Designing an antibody Fv against a helix-turn-helix protein

The target was a helix-turn-helix domain-containing protein from Bacillota, possibly a single domain of it: MDVAKKIRIMLVEENLKIIDLADRLNTSHQNISAKLKRNNFSVKEMEQIAEVLGYDLEINFTKNKK

The starting binder was an antibody Fv of 229 residues: VH: EVQLQESGPGLVKPSETLSLTCTVSGFSLTTKLVSWVRQPPGKGLEWLGVMWLGGSATYNSVFKSRLTISKDNSKNQVSLKLSSVTAADTAVYYCARNGRYGRGFAYWGQGTLVTVSS VL: DIVLTQSPDSLAVSLGERATINCRASESLYRSGRNSLHWFQQKPGQPPKLLIYRASNRASGIPDRFSGSGSRTDFTLTISSLQAEDVAVYYCHQTFSDLQTFGGGTKVEIK

The two are predicted to dock like this:
Amino acid sequence: MDVAKKIRIMLVEENLKIIDLADRLNTSHQNISAKLKRNNFSVKEMEQIAEVLGYDLEINFTKNKK
Amino acid sequence: EVQLQESGPGLVKPSETLSLTCTVSGFSLTTKLVSWVRQPPGKGLEWLGVMWLGGSATYNSVFKSRLTISKDNSKNQVSLKLSSVTAADTAVYYCARNGRYGRGFAYWGQGTLVTVSS
Amino acid sequence: DIVLTQSPDSLAVSLGERATINCRASESLYRSGRNSLHWFQQKPGQPPKLLIYRASNRASGIPDRFSGSGSRTDFTLTISSLQAEDVAVYYCHQTFSDLQTFGGGTKVEIK
């Protein structure tokens, strides 16, 4: 689950920088960068990022067949 | 159920500030964006701006120098202020929210007419 | 700013016939497999109602006589069999840019 990689790709796709994301969330460039480095996002944070970047967030759990 | 409702004075004098409030229910302003849109009588829709989750806003470039959008998450309110109004600012003012699966405005308030007249 | 040009400005169509409305964007609205172009219906005294999102997806509760097509800069809203309740003004709307814009509108009437 590399959420940080997905968010970096989303920023590239939307032609936005980390500072733009930080402004939309009212946080610092440094805070976003640290979270991207740690890959440490809560579900609420992922929902907020998806909302301000214009993505739908979908989380699936698939039952193990074994 | 998602609801948005615009409120404010229906009559504003020229050169004064138009001030409106959008009260929302059924969702949180910490997780959903709200935009303001207006429509002068007999004319088309004009997007005014969006309130980001963090409390900053992006404004239509035509209105940027006169327009302030703000919010109060605890009161479920998004506010609009438009300064130095003229008769051209007479319009129905709407607040709107995106729907599921993208960026179309699926939810709209009923709108409130603001007339700029002496 | 991205300009959306709708054509025609007004359209008169007989009941049961096809109505076609065009929207042209001044730059491509395509990114990452999707077009950020939406269609609204507005009847007098009512707020706009979302019909189609992301060019071709019918919004919840919208009859299947409404369809959207097109990509990038050229988009079409089609009403396959016009009904009396479809008399309205139709708007295209783009959310590709943070600076969102609407088309000028197309009035649809019964011939």

Residues are numbered sequentially along each chain, not by an antibody scheme. All structures and binding outcomes here were computed, and none came from an assay.

The site was largely helical and rich in acidic side chains. At the start, the first two heavy-chain loops, CDR-H1 and CDR-H2, covered target Gln48, Glu51 and Val52, with CDR-H2 also reaching Asp23, Arg24 and Asn26. CDR-H3 met Asp56 in a target loop. On the light-chain side, CDR-L1 faced target Glu13 and Glu14, while CDR-L3 paired an aspartate with target Arg24. Each trial made substitutions in the best design so far, which we will call the parent.

Trial 1. Heavy-chain Lys32His, in CDR-H1, was predicted to impair binding. The lysine had formed a salt bridge with target Glu51, which histidine only grazed, and the neighboring heavy-chain Leu33 lost its backbone hydrogen bond to the same glutamate. A shorter, mostly neutral side chain was probably a poor partner for this acid.

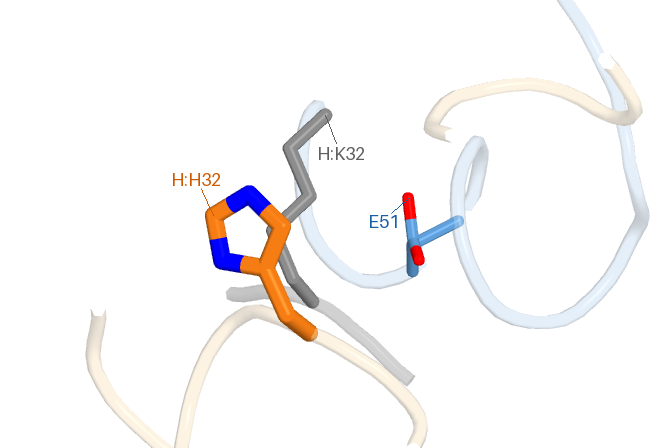
Heavy-chain Lys32His is shown with the old side chain in gray, the new one in orange and target Glu51 in blue. Each close-up shows one of several predicted models, with close polar atoms joined by dashes; the text goes by what most predictions agree on, which may be fewer bonds.

Trial 2. With heavy-chain Thr31Lys and Arg103His plus light-chain Arg31Asn and Ser32Tyr, predicted binding was reduced. The original heavy-chain residues had made little contact, but light-chain Arg31 had formed a salt bridge with target Glu14, and light-chain Ser32 a hydrogen bond with target Glu13. Disturbing that patch may have mattered, although the new complex was too uncertain to show it.

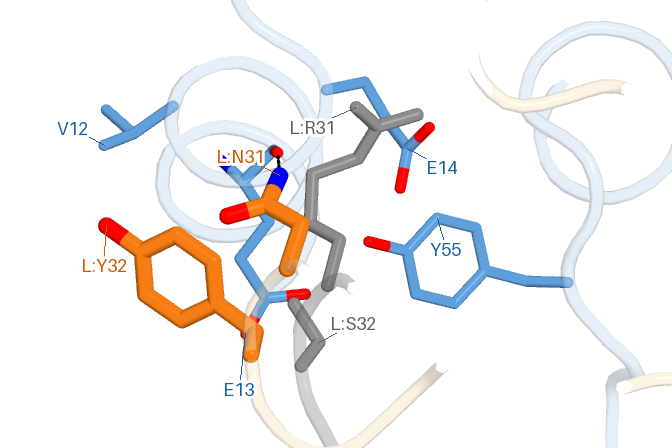
Light-chain Arg31Asn and Ser32Tyr appear with target Glu13 and Glu14.

Trial 3. Heavy-chain Lys32Arg with light-chain Arg31Asn was computed to be unfavorable. The new arginine kept the positive charge yet lost the salt bridge to target Glu51, suggesting that geometry mattered too. The asparagine offered a hydrogen bond to target Glu14 in place of a salt bridge and broader contact with Glu13 and Glu14. Either substitution could have been responsible.

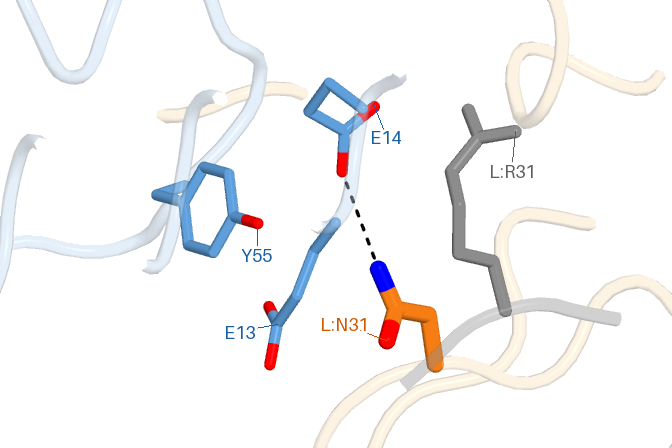
Light-chain Arg31Asn is drawn with target Glu13, Glu14 and Tyr55.

Trial 4. Heavy-chain Leu33Tyr and light-chain Arg34Val lowered predicted affinity. The leucine had rested against target Glu51 and Val52, and the arginine had paired with target Glu14. No reliable placement emerged, so crowding by tyrosine and the loss of charge remained only possible explanations.

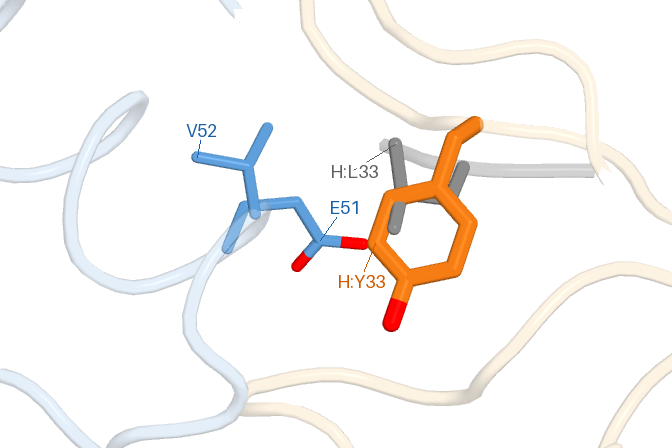
Heavy-chain Leu33Tyr is shown with target Glu51 and Val52.

Trial 5. The design carrying heavy-chain Thr31Ile and Leu33Ile was predicted to bind more tightly, and it became the parent. Where threonine had hardly reached the target, Ile31 lay against target Lys44 and Glu47. Heavy-chain Ile33 kept its packing and backbone hydrogen bond with target Glu51 but let go of Val52. Charged side chains have nonpolar stems, and covering these may have helped, though neither substitution was tested alone.

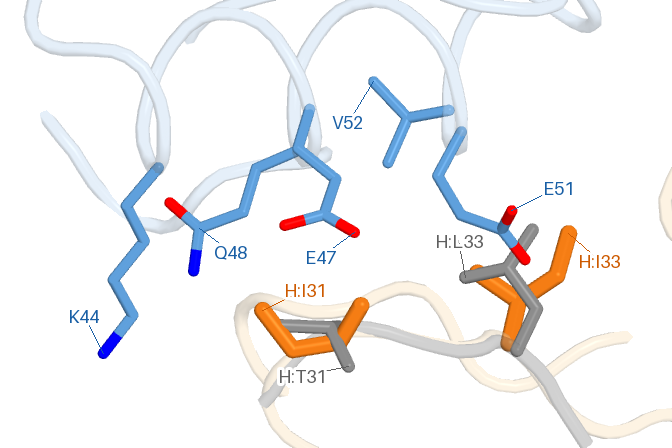
Heavy-chain Thr31Ile and Leu33Ile appear with target Lys44, Glu47, Glu51 and Val52.

Trial 6. Heavy-chain Leu53Val, Ser56Tyr and Tyr101Asn, with light-chain Arg34Lys, were predicted to impair binding. In CDR-H2, the smaller valine lost contact with target Glu51 and a backbone hydrogen bond to target Arg24, while tyrosine merely leaned on target Asp23, to which serine had hydrogen-bonded. The asparagine gained contact with target Asp56 and the lysine kept the salt bridge to Glu14, so CDR-H2 seemed the likelier source of the loss.

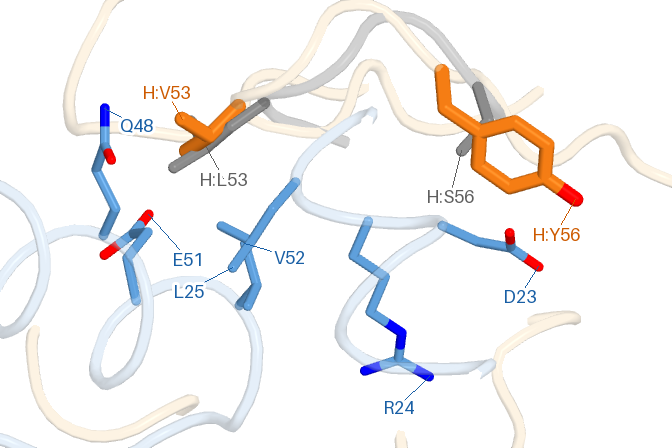
Heavy-chain Leu53Val and Ser56Tyr are drawn with target Asp23, Arg24, Glu51 and Val52.

Trial 7. Heavy-chain Asn98Arg, in CDR-H3, gave higher predicted affinity and was carried forward. Asparagine had only brushed target Glu51. Arginine formed salt bridges with target Glu51 and Asp56 and hydrogen-bonded to the backbone of Tyr55. Its length and broad, positively charged tip apparently suited the space between these acids, outweighing contacts lost elsewhere.

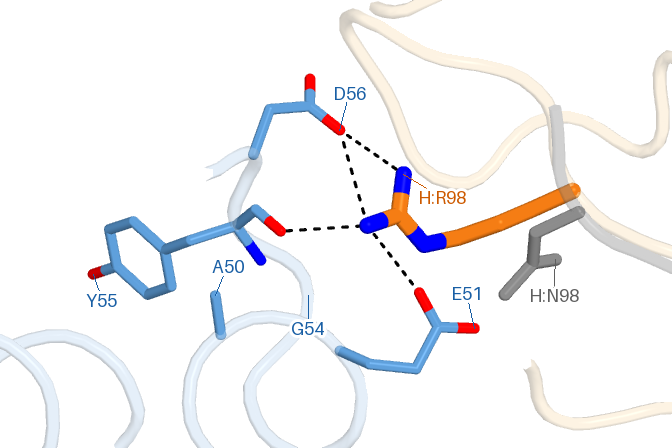
Heavy-chain Asn98Arg is shown with target Glu51, Tyr55 and Asp56.

Trial 8. After heavy-chain Leu53Lys, Gly54Ala and Ser56Tyr with light-chain Arg34Ser, predicted binding was greatly reduced. In the parent, those CDR-H2 residues had held target Asp23 and Arg24 and covered Val52, while the arginine had paired with target Glu13 and Glu14. The variant could not be placed with confidence, perhaps because separate anchors were disturbed at once.

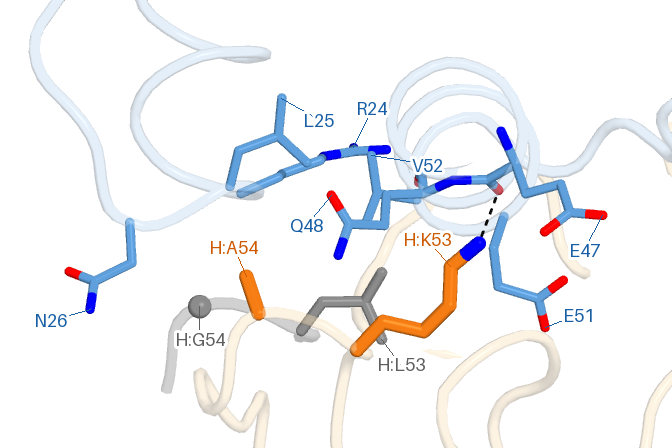
Heavy-chain Leu53Lys and Gly54Ala appear with target Arg24, Gln48, Glu51 and Val52.

Trial 9. Heavy-chain Arg98Gln was computed to be unfavorable. Glutamine gave up the salt bridges to target Glu51 and Asp56 and the hydrogen bond to Tyr55, leaving only a faint contact with Glu51. It resembled the original asparagine, which suggested that a neutral amide could not do the arginine's job.

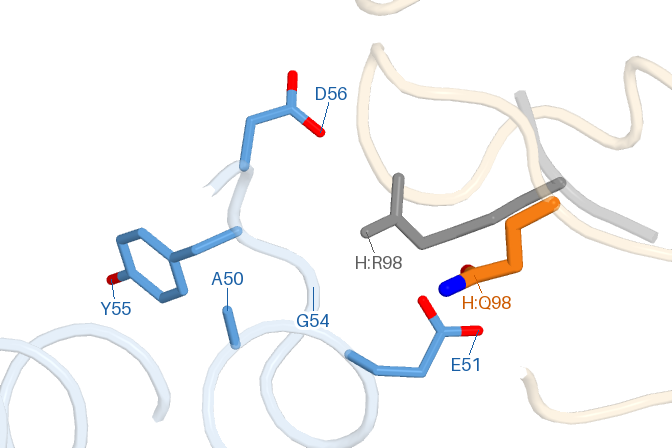
Heavy-chain Arg98Gln is drawn with target Glu51, Tyr55 and Asp56.

Trial 10. With heavy-chain Ile33Met and Arg98Lys, the Fv was predicted to bind more weakly. Methionine kept the contacts with target Glu51 and added Val52, but lysine found no lasting partner. Charge alone therefore seemed insufficient at heavy-chain position 98, where arginine could donate hydrogen bonds in several directions. A cost from methionine could not be excluded.

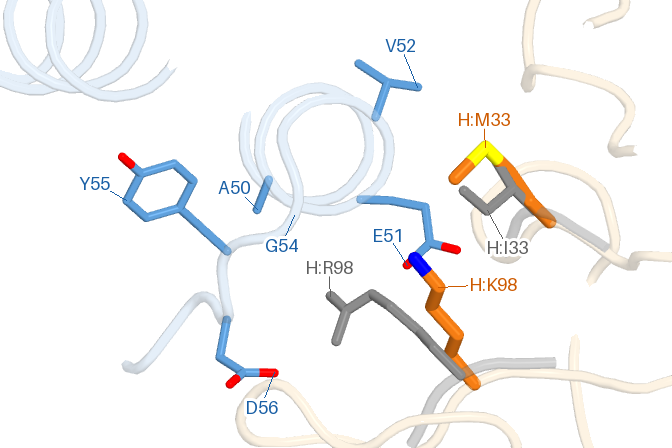
Heavy-chain Ile33Met and Arg98Lys are shown with target Glu51, Val52 and Asp56.

Trial 11. Heavy-chain Thr30Arg, Ile33Ser and Leu53Phe, with light-chain Arg34Lys, left predicted affinity far lower. The replaced heavy-chain residues had lined the target helix at Gln48, Glu51 and Val52, and the light-chain arginine had engaged target Glu13 and Glu14. Large changes in size may have spoiled the fit along the helix, but there was no dependable structure to confirm this.

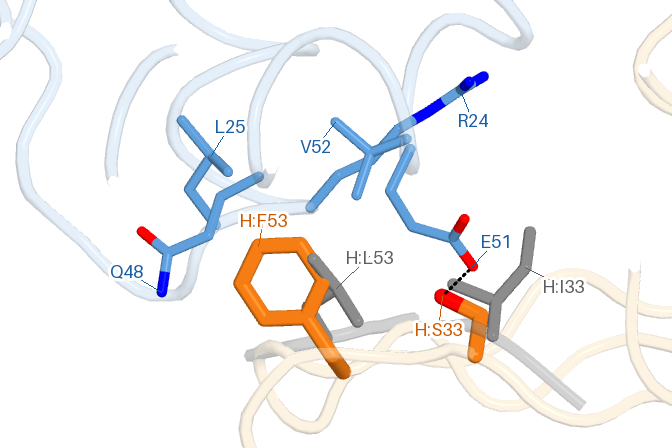
Heavy-chain Ile33Ser and Leu53Phe appear with target Gln48, Glu51 and Val52.

Trial 12. Heavy-chain Tyr101Gln with light-chain Asp98Ser left predicted binding essentially unchanged, and the parent was retained. Glutamine preserved the hydrogen bond to target Asp56, which came from the binder's backbone and so needed no aromatic ring. Serine replaced the salt bridge to target Arg24 with a hydrogen bond. Heavy-chain Arg98 also lost its salt bridge to target Asp56, without an evident net cost.

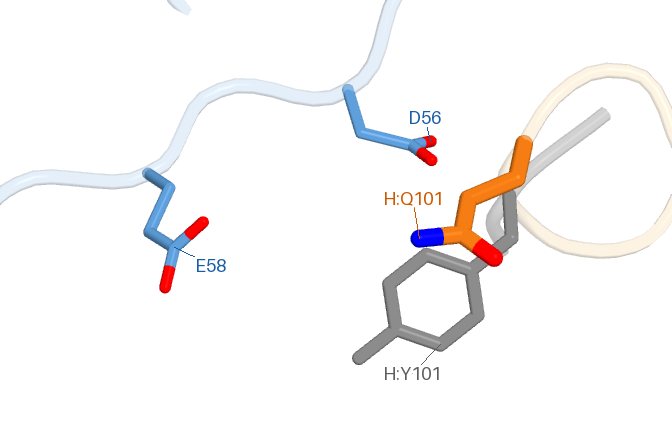
Heavy-chain Tyr101Gln is drawn with target Asp56 and Glu58.

Trial 13. Heavy-chain Trp52Lys, Leu53Val and Ser56Gly, together with light-chain Asp98Gly, were computed to be strongly unfavorable. The original residues had gathered around target Asp23 and Arg24, with tryptophan lying against Arg24 and Val52. Removing a ring and an acid while adding positive charge plausibly made a poor setting for the target arginine, although the new arrangement was unresolved.

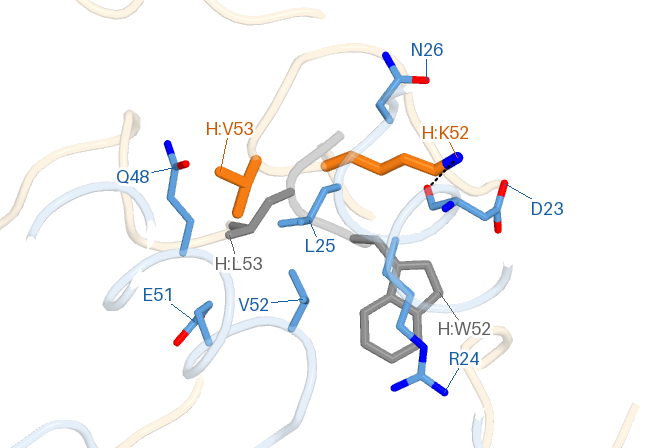
Heavy-chain Trp52Lys and Leu53Val are shown with target Asp23, Arg24 and Val52.

Trial 14. Heavy-chain Thr30Ser made no appreciable difference to predicted affinity, so the parent stayed. Serine, like threonine, hydrogen-bonded through its backbone to target Gln48, and the missing methyl group seemed dispensable. Contacts appeared elsewhere with target Lys44, Glu13 and Glu14, but they were not reflected in the outcome.

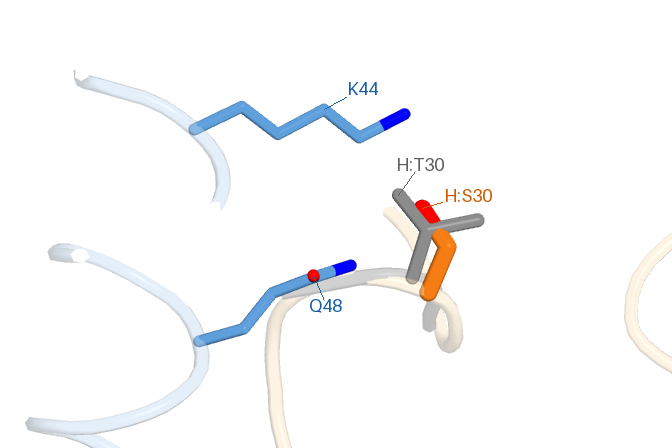
Heavy-chain Thr30Ser appears with target Lys44 and Gln48.

Trial 15. Heavy-chain Thr30Ser, Arg103Phe and Gly104Ala, with light-chain Arg34Lys, were predicted to improve binding, and all entered the parent. Phenylalanine gave up a salt bridge to target Glu14 and settled across target Val52, Leu53 and Gly54, while heavy-chain Lys32 and Arg98 gained packing against target Glu51. The serine kept its backbone bond, the alanine made no persistent contact, and the new lysine paired with target Glu14 but no longer Glu13. Nonpolar contact by the ring was a plausible cause, though it was not isolated.

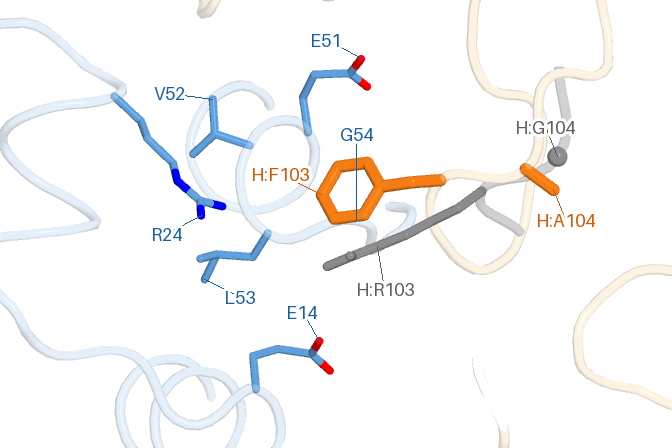
Heavy-chain Arg103Phe and Gly104Ala are drawn with target Glu14, Val52, Leu53 and Gly54.

Trial 16. Heavy-chain Gly102Ala and Phe103Leu reduced predicted binding. Alanine lost the glycine's main-chain hydrogen bond to target Gly54, and leucine only skimmed that residue, leaving target Val52 and Leu53. Heavy-chain Arg98 also lost its hydrogen bond to target Gly54. The loop's close approach may have depended on glycine's flexibility, the broad ring, or both.

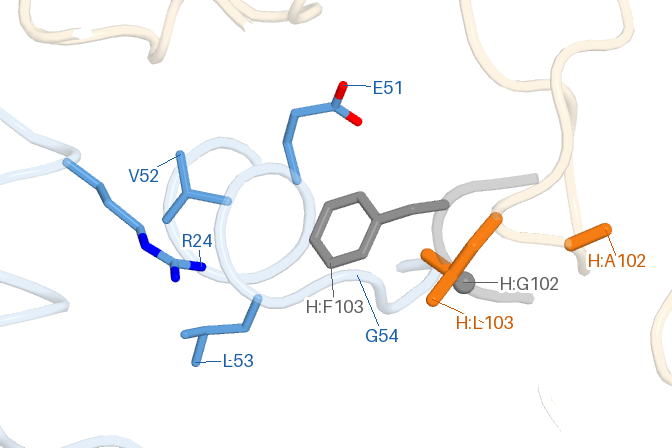
Heavy-chain Gly102Ala and Phe103Leu are shown with target Val52, Leu53 and Gly54.

Trial 17. The variant with heavy-chain Arg98Tyr, Arg100Thr and Gly102Thr plus light-chain Ser32Ala was predicted to bind much more weakly. CDR-H3 lost its salt bridges to target Glu51, Asp56 and Glu58 and its hydrogen bonds to the backbone of Gly54 and Tyr55. The alanine also gave up a hydrogen bond to target Glu13. Stripping positive charge from a loop facing acids probably contributed.

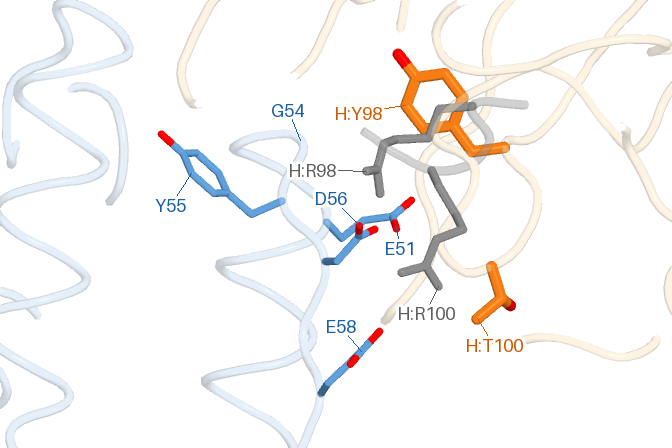
Heavy-chain Arg98Tyr and Arg100Thr appear with target Glu51, Asp56 and Glu58.

Trial 18. For heavy-chain Ser30Gly, Gly54Leu, Ser56Leu and Tyr101Phe, predicted affinity was lower. Phenylalanine kept the backbone bond to target Asp56, but the new glycine lost the one to Gln48. The leucines found packing on target Asp23, Leu25 and Asn26, while CDR-H2 lost its hydrogen bonds to Asp23 and Arg24. The added contact apparently did not repay these polar losses.

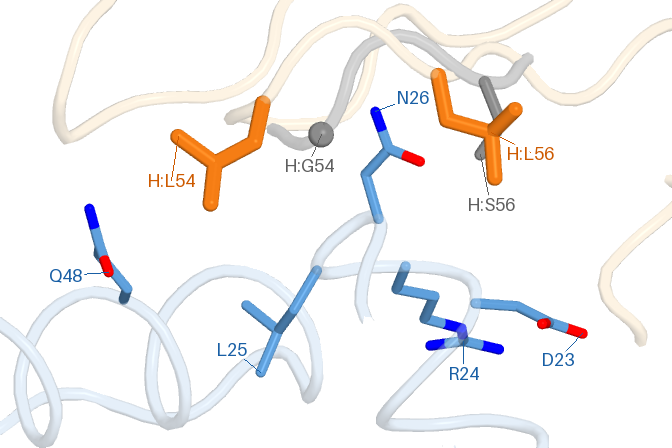
Heavy-chain Gly54Leu and Ser56Leu are drawn with target Asp23, Arg24, Leu25 and Asn26.

The best design overall came from trial 15. It carried heavy-chain Thr30Ser, Thr31Ile, Leu33Ile, Asn98Arg, Arg103Phe and Gly104Ala, with light-chain Arg34Lys. Its interface was modelled with confidence, and it was predicted to bind far more tightly than the start.

Its sequence was: VH: EVQLQESGPGLVKPSETLSLTCTVSGFSLSIKIVSWVRQPPGKGLEWLGVMWLGGSATYNSVFKSRLTISKDNSKNQVSLKLSSVTAADTAVYYCARRGRYGFAFAYWGQGTLVTVSS VL: DIVLTQSPDSLAVSLGERATINCRASESLYRSGKNSLHWFQQKPGQPPKLLIYRASNRASGIPDRFSGSGSRTDFTLTISSLQAEDVAVYYCHQTFSDLQTFGGGTKVEIK

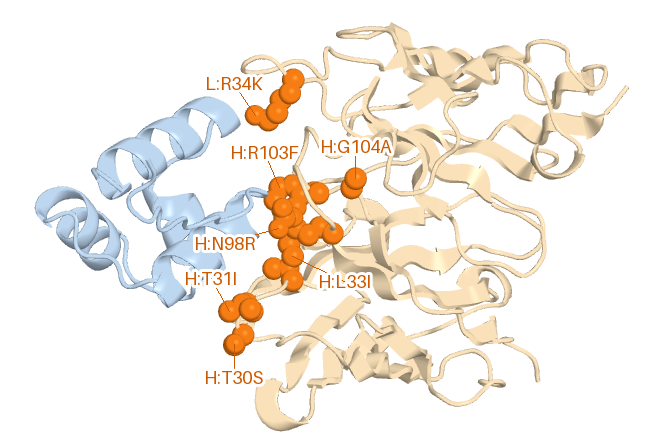
The final complex shows the target in pale blue, the binder in pale orange and side chains that differ from the start as orange spheres.

So what did this target want from a binder? The predictions favored well-placed positive charge against its acids. The clearest cases were heavy-chain Arg98, between target Glu51 and Asp56, and heavy-chain Lys32, beside target Glu51. Heavy-chain Arg100 added a salt bridge to target Glu58, while basic residues at light-chain positions 31 and 34 faced target Glu13 and Glu14.

On the less direct evidence of combined substitutions, the predictions also favored nonpolar packing along the target stretch from Glu47 to Gly54, supplied by heavy-chain Ile31, Ile33, Trp52, Leu53 and Phe103. Small residues were preferred where loops hydrogen-bonded to the target backbone, at heavy-chain Gly54, Ser56 and Gly102. There was some latitude at heavy-chain positions 30 and 101 and light-chain position 98. The predictions argued against treating lysine and arginine as interchangeable at heavy-chain positions 32 and 98, enlarging those small loop residues, and trading the hydrogen bonds to target Asp23 and Arg24 for bulk.